Engineer: The site on this YqaJ viral recombinase family protein mixes greasy and charged helical side chains with a stretch of open backbone. How does a nanobody satisfy all three?

Target: MILHDPQTRQEWLMHRKGGIGGSDAACVVGLNQYKSNVQLWEEKVGLSKAKDISNQAAVAFGIAAEPVIRDLFRVEHPEFEIEHHPFRMYAEENHKWLYATLDGELMLRQENARGILEIKTCTLQNSVQWEEWNNQLPQNYYVQVLHQLLATGWDFVCLCAYLRYTSGGMPRKQIREYTIMRSDVLDDLEWLLEKEETFWQMVQTQAKPALILPEI

Starting nanobody: QVQLVETGGGLVQPGGSLRLSCTASGYIKNEESSNWVRQAPGKGLEWLSGIDRDGGTTYYVDSVKGRFTISRDNAKNTLYLQMNSLQPDDTAVYFCARVEKPLRGGPPLYYWGQGTQVTVSS

Analyst: Every structure and binding effect here comes from computational prediction, not laboratory measurement. Numbering runs sequentially along each chain, without an antibody scheme.

Engineer: What is your verdict on K29R with L109I: help, hindrance or neither?

Analyst: A large predicted hindrance. In the starting design, K29 in CDR1 grazes target E190, while L109 in CDR3 nestles against target L31, W191 and I212. The variant has no reliable placement. Isoleucine's earlier branching may fit that patch poorly, but either substitution could be responsible.

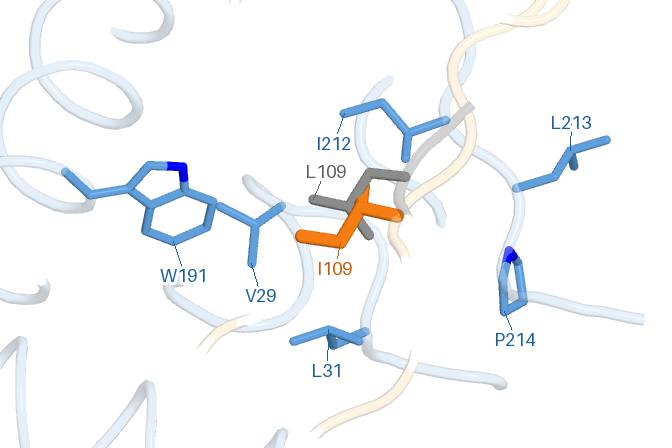
L109I, old side chain gray and new orange, with target residues including L31, W191 and I212 in blue. Each close-up shows one of several predicted models, with close polar atoms joined by dashes; the text counts only contacts that most of the models share.

Engineer: Would N30L with L103H compromise the binder's hold?

Analyst: Yes, severely, in the prediction. Binder N30 brushes target W191 and L103 rests against target D188; afterwards, no convincing complex emerges. Position 103 may dislike a more polar side chain, though the pairing leaves that uncertain.

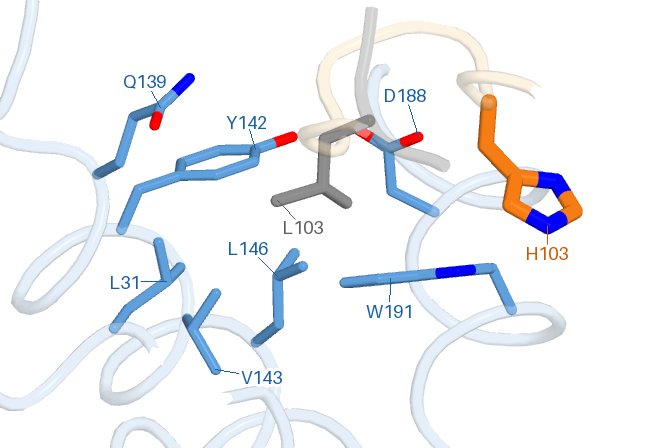
L103H beside target Y142, D188 and W191.

Engineer: Is E100Y an upgrade over the incumbent, our best design so far?

Analyst: No, a steep predicted downgrade. E100 in CDR3 forms a salt bridge with target K195 and a hydrogen bond to W191. Tyrosine removes the charge and adds bulk, either of which could explain why the variant cannot be placed confidently.

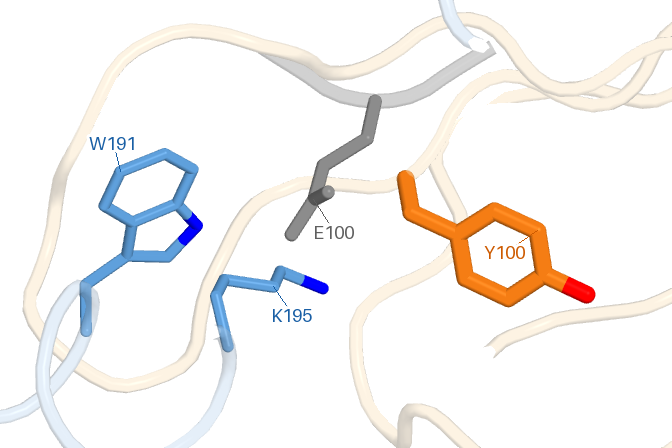
E100Y overlaid on the earlier pose, with target W191 and K195.

Engineer: How do R104G and Y110F affect the favorability of binding?

Analyst: It is predicted to fall sharply. Binder R104 skims target D188. Y110 pairs backbones with target L213 and lies against P214, E215 and I216. Phenylalanine could keep that backbone bond, and glycine might loosen the loop, but without a dependable new structure the cause stays open.

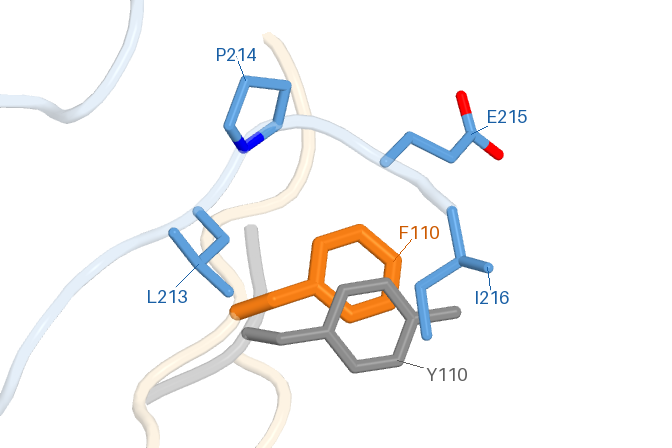
Y110F beside target L213, P214, E215 and I216.

Engineer: Does E100Q help, hinder or do neither?

Analyst: It is expected to hinder greatly, leaving no trustworthy binding geometry. Glutamine nearly matches glutamate in size and can still hydrogen-bond, but cannot form a salt bridge with target K195. I infer that the negative charge matters.

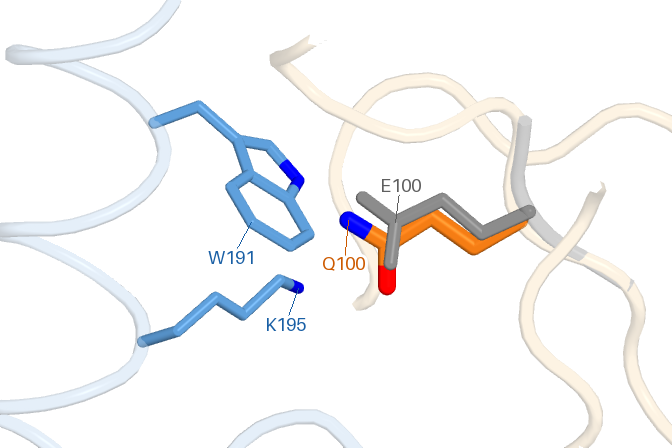
E100Q overlaid on the earlier pose, with target W191 and K195.

Engineer: Would Y27N with P102W weaken the hold?

Analyst: Unlikely; the predicted hold is about the same, so the starting design stays. Binder position 27 loses a faint contact with target E194. P102 lies against target W191, and tryptophan extends that contact to Y142 and V143. Binder Y111 gains target A210, while L109 loses target L31. Gains and losses may cancel.

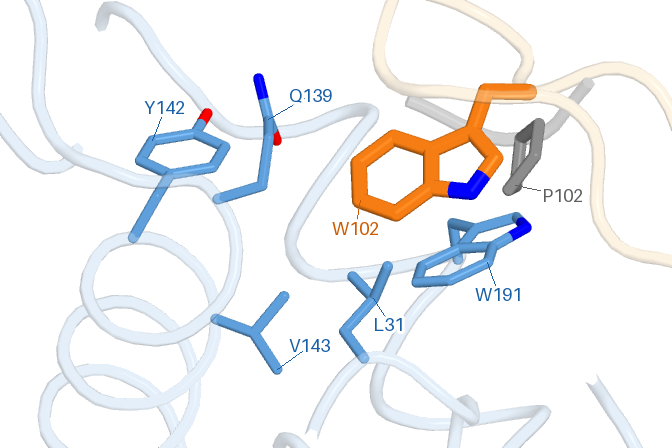
P102W beside target Y142, V143 and W191.

Engineer: Is P102G an upgrade?

Analyst: Yes, a predicted upgrade, and the new incumbent. Glycine hardly reaches target W191, but binder K101 now hydrogen-bonds to it through the backbone, and L103 meets target L146. Flexibility may let the loop settle better. That apparently outweighs several costs: binder E100 and Y111 lose hydrogen bonds to target W191 and K195 respectively, L109 leaves target L31, and E100 approaches the target's like-charged E194.

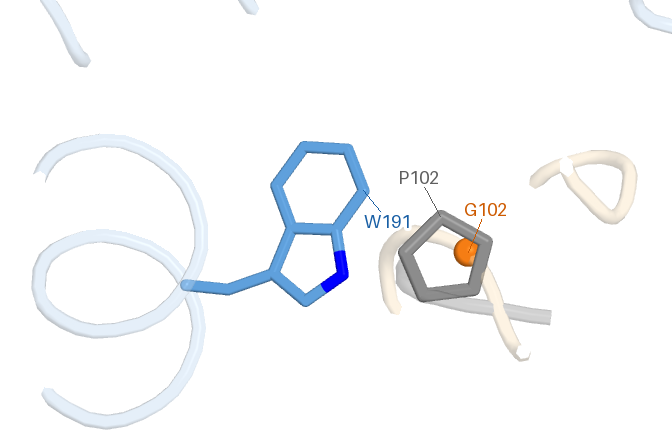
P102G beside target W191.

Engineer: What does Y110L do to the favorability of binding?

Analyst: It is essentially unaffected in the model, so tyrosine stays. Leucine keeps the backbone bond to target L213 and contact with E215, but gives up P214 and I216. Binder P108 gains a backbone bond to target E215, perhaps compensating. The aromatic ring looks dispensable.

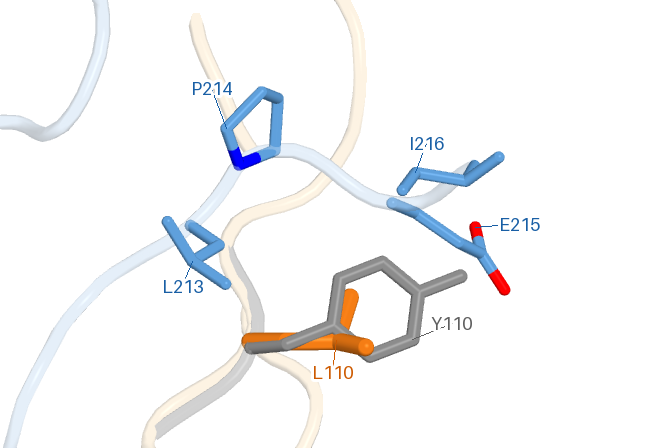
Y110L beside target L213, P214, E215 and I216.

Engineer: Your verdict on S34M with R104N?

Analyst: A predicted help, and both carry forward. Binder R104 hydrogen-bonds to the backbone of target D184. Asparagine drops that bond but keeps its own backbone bond to target D188 and settles against that residue. Binder Y27 also gains a hydrogen bond to target E194. Position 34 has no consistent target contact before or after, but could act indirectly, so neither substitution earns sole credit.

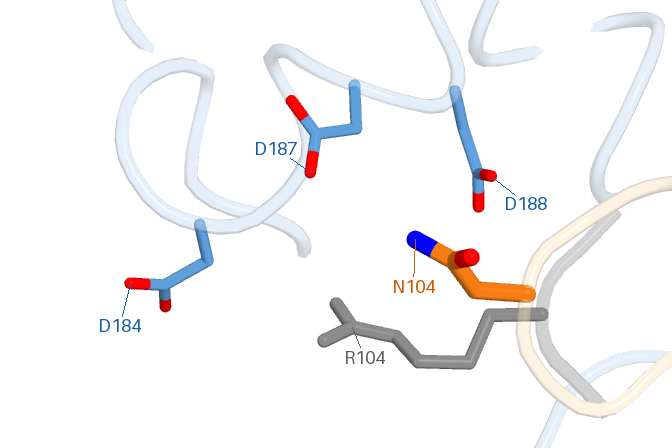
R104N beside target D184, D187 and D188.

Engineer: Would L103F compromise the hold?

Analyst: Unlikely; it is predicted to tighten, making this the incumbent. Leucine by now contacts target Y142, D188 and W191. Phenylalanine keeps those and adds Q139 and V143, suggesting that its broad ring fills this partly aromatic patch better. Binder N104 also gains a side-chain hydrogen bond to target D188.

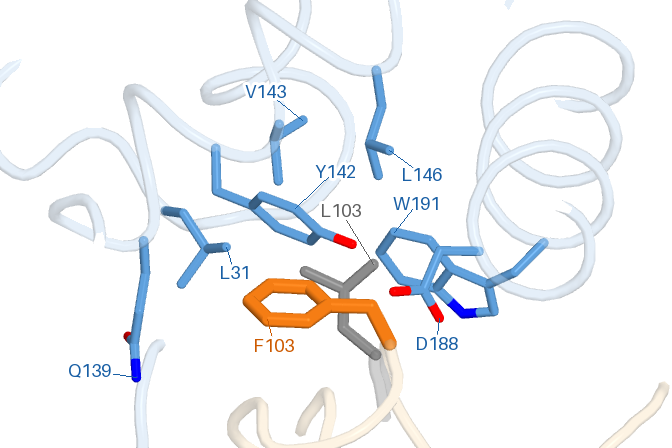
L103F among target Q139, Y142, V143, D188 and W191.

Engineer: Is F103R with L109Q an upgrade?

Analyst: No, a major computed downgrade, with no credible bound arrangement. Binder F103 and L109 both lean on target W191, and L109 also meets target K195 and I212. Charged or polar replacements probably suit those largely hydrophobic contacts poorly, though their effects cannot be separated.

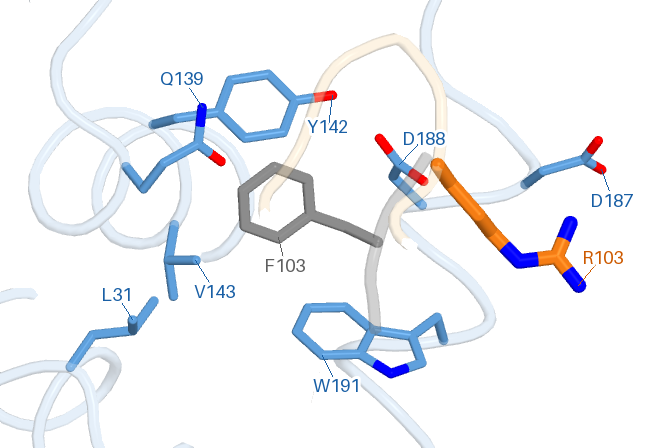
F103R beside target Y142, V143, D188 and W191.

Engineer: How does favorability respond to E100D with F103R?

Analyst: It plunges in the prediction, and the binder's position becomes uncertain. Aspartate keeps the charge but may be too short to reach target K195. Arginine again replaces the ring against target W191, however, and that alone might suffice.

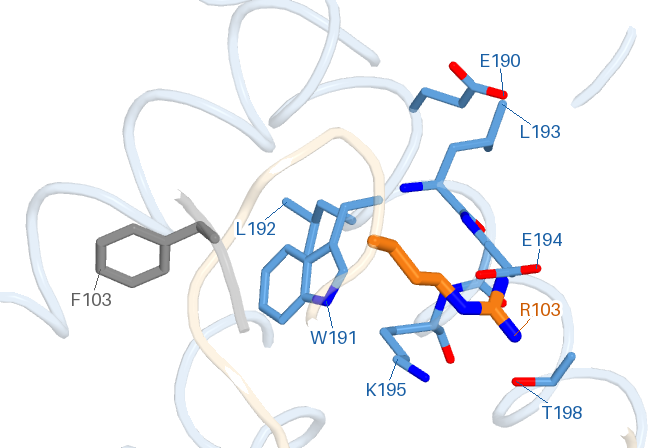
F103R overlaid on the earlier pose, with target W191, E194 and K195.

Engineer: And E100D with F103T: help, hindrance or neither?

Analyst: A severe predicted hindrance, again without a reliable complex. Small, polar threonine probably cannot cover target Y142, V143 and W191 as phenylalanine does. The salt bridge may suffer too, but E100D never appears alone.

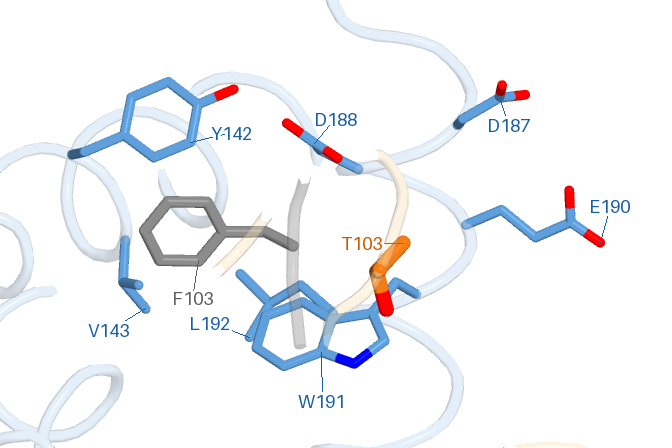
F103T overlaid on the earlier pose, with target Y142, V143 and W191.

Engineer: Would Y111F loosen the hold?

Analyst: Unlikely; the modelled hold stays about the same, and the incumbent remains. Either ring sits against target A210 and I212, so the hydroxyl seems to add little in this design.

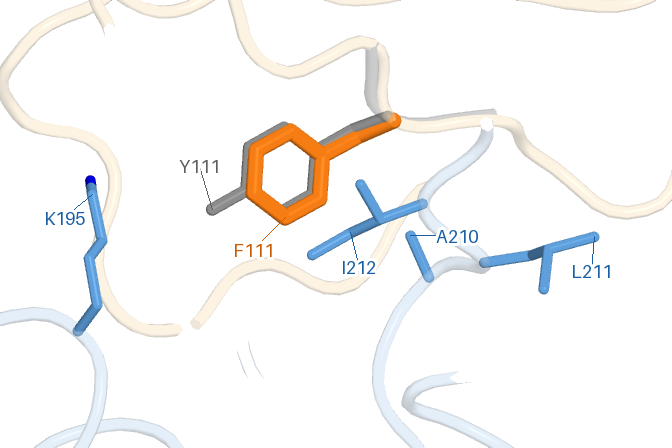
Y111F beside target K195, A210 and I212.

Engineer: Is R53G with P107I an upgrade?

Analyst: No, a large predicted downgrade. R53 in CDR2 has no lasting target contact, while P107 rests on target Q139. The variant finds no clear placement. Removing proline or introducing glycine could disturb loop shape, but the contacts do not settle the cause.

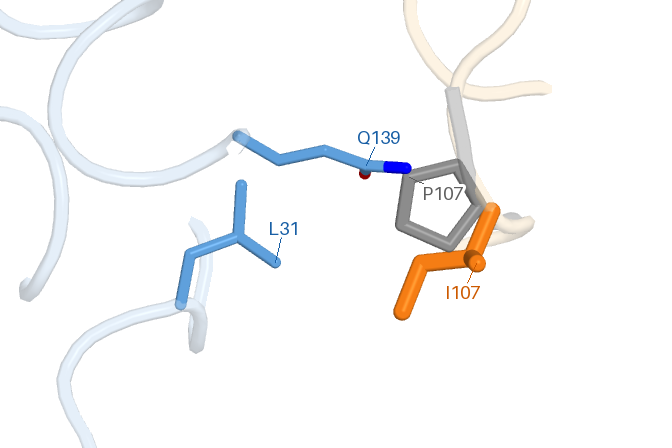
P107I beside target L31 and Q139.

Engineer: How do P107L and Y110W affect favorability?

Analyst: It is computed to go down, so neither is kept. Binder position 107 trades packing against target Q139 for a backbone hydrogen bond. W110 stays paired with target L213 but exchanges P214 for I216. Binder Q1 and Y27 lose hydrogen bonds to target N37 and E194 respectively, suggesting a wider shift that neither substitution can be singled out for.

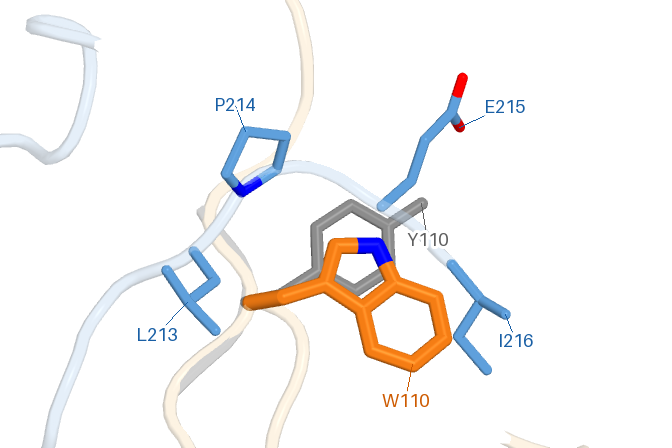
Y110W beside target L213, P214, E215 and I216.

Engineer: Which design comes out best overall?

Analyst: The one carrying S34M, P102G, L103F and R104N, predicted to bind far better than the start, with a confidently modelled interface.

Its sequence: QVQLVETGGGLVQPGGSLRLSCTASGYIKNEESMNWVRQAPGKGLEWLSGIDRDGGTTYYVDSVKGRFTISRDNAKNTLYLQMNSLQPDDTAVYFCARVEKGFNGGPPLYYWGQGTQVTVSS

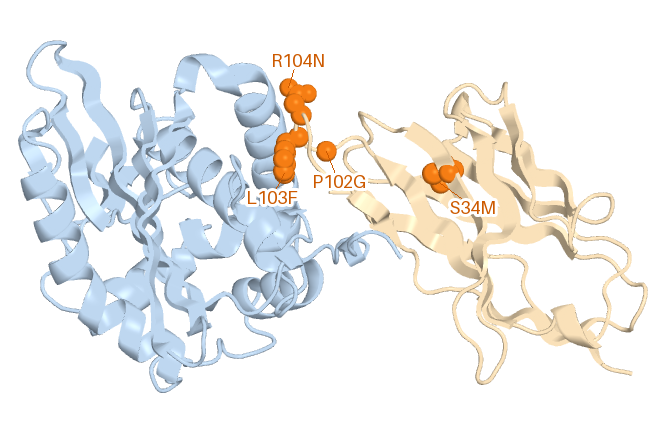
The final complex, target pale blue and binder pale orange, with substituted side chains as orange spheres.

Engineer: So what does this target want from a binder?

Analyst: The predictions favor glutamate at binder position 100 facing target K195, glycine at 102, and phenylalanine at 103 against target Y142, V143 and W191. With less direct support, they favor leucine at 109 against target W191 and I212, asparagine at 104 beside target D188, and proline at 107.

Binder V2, Y110 and W112 pair backbones with target A210, L213 and L211 respectively, while Q1 sits against target T198, F199 and M202; alternatives at those framework positions remain unexplored. Leucine is tolerated at 110 and phenylalanine at 111.

The predictions argue against neutralizing position 100 and, from paired substitutions only, against polar or charged side chains at 103 or a polar one at 109.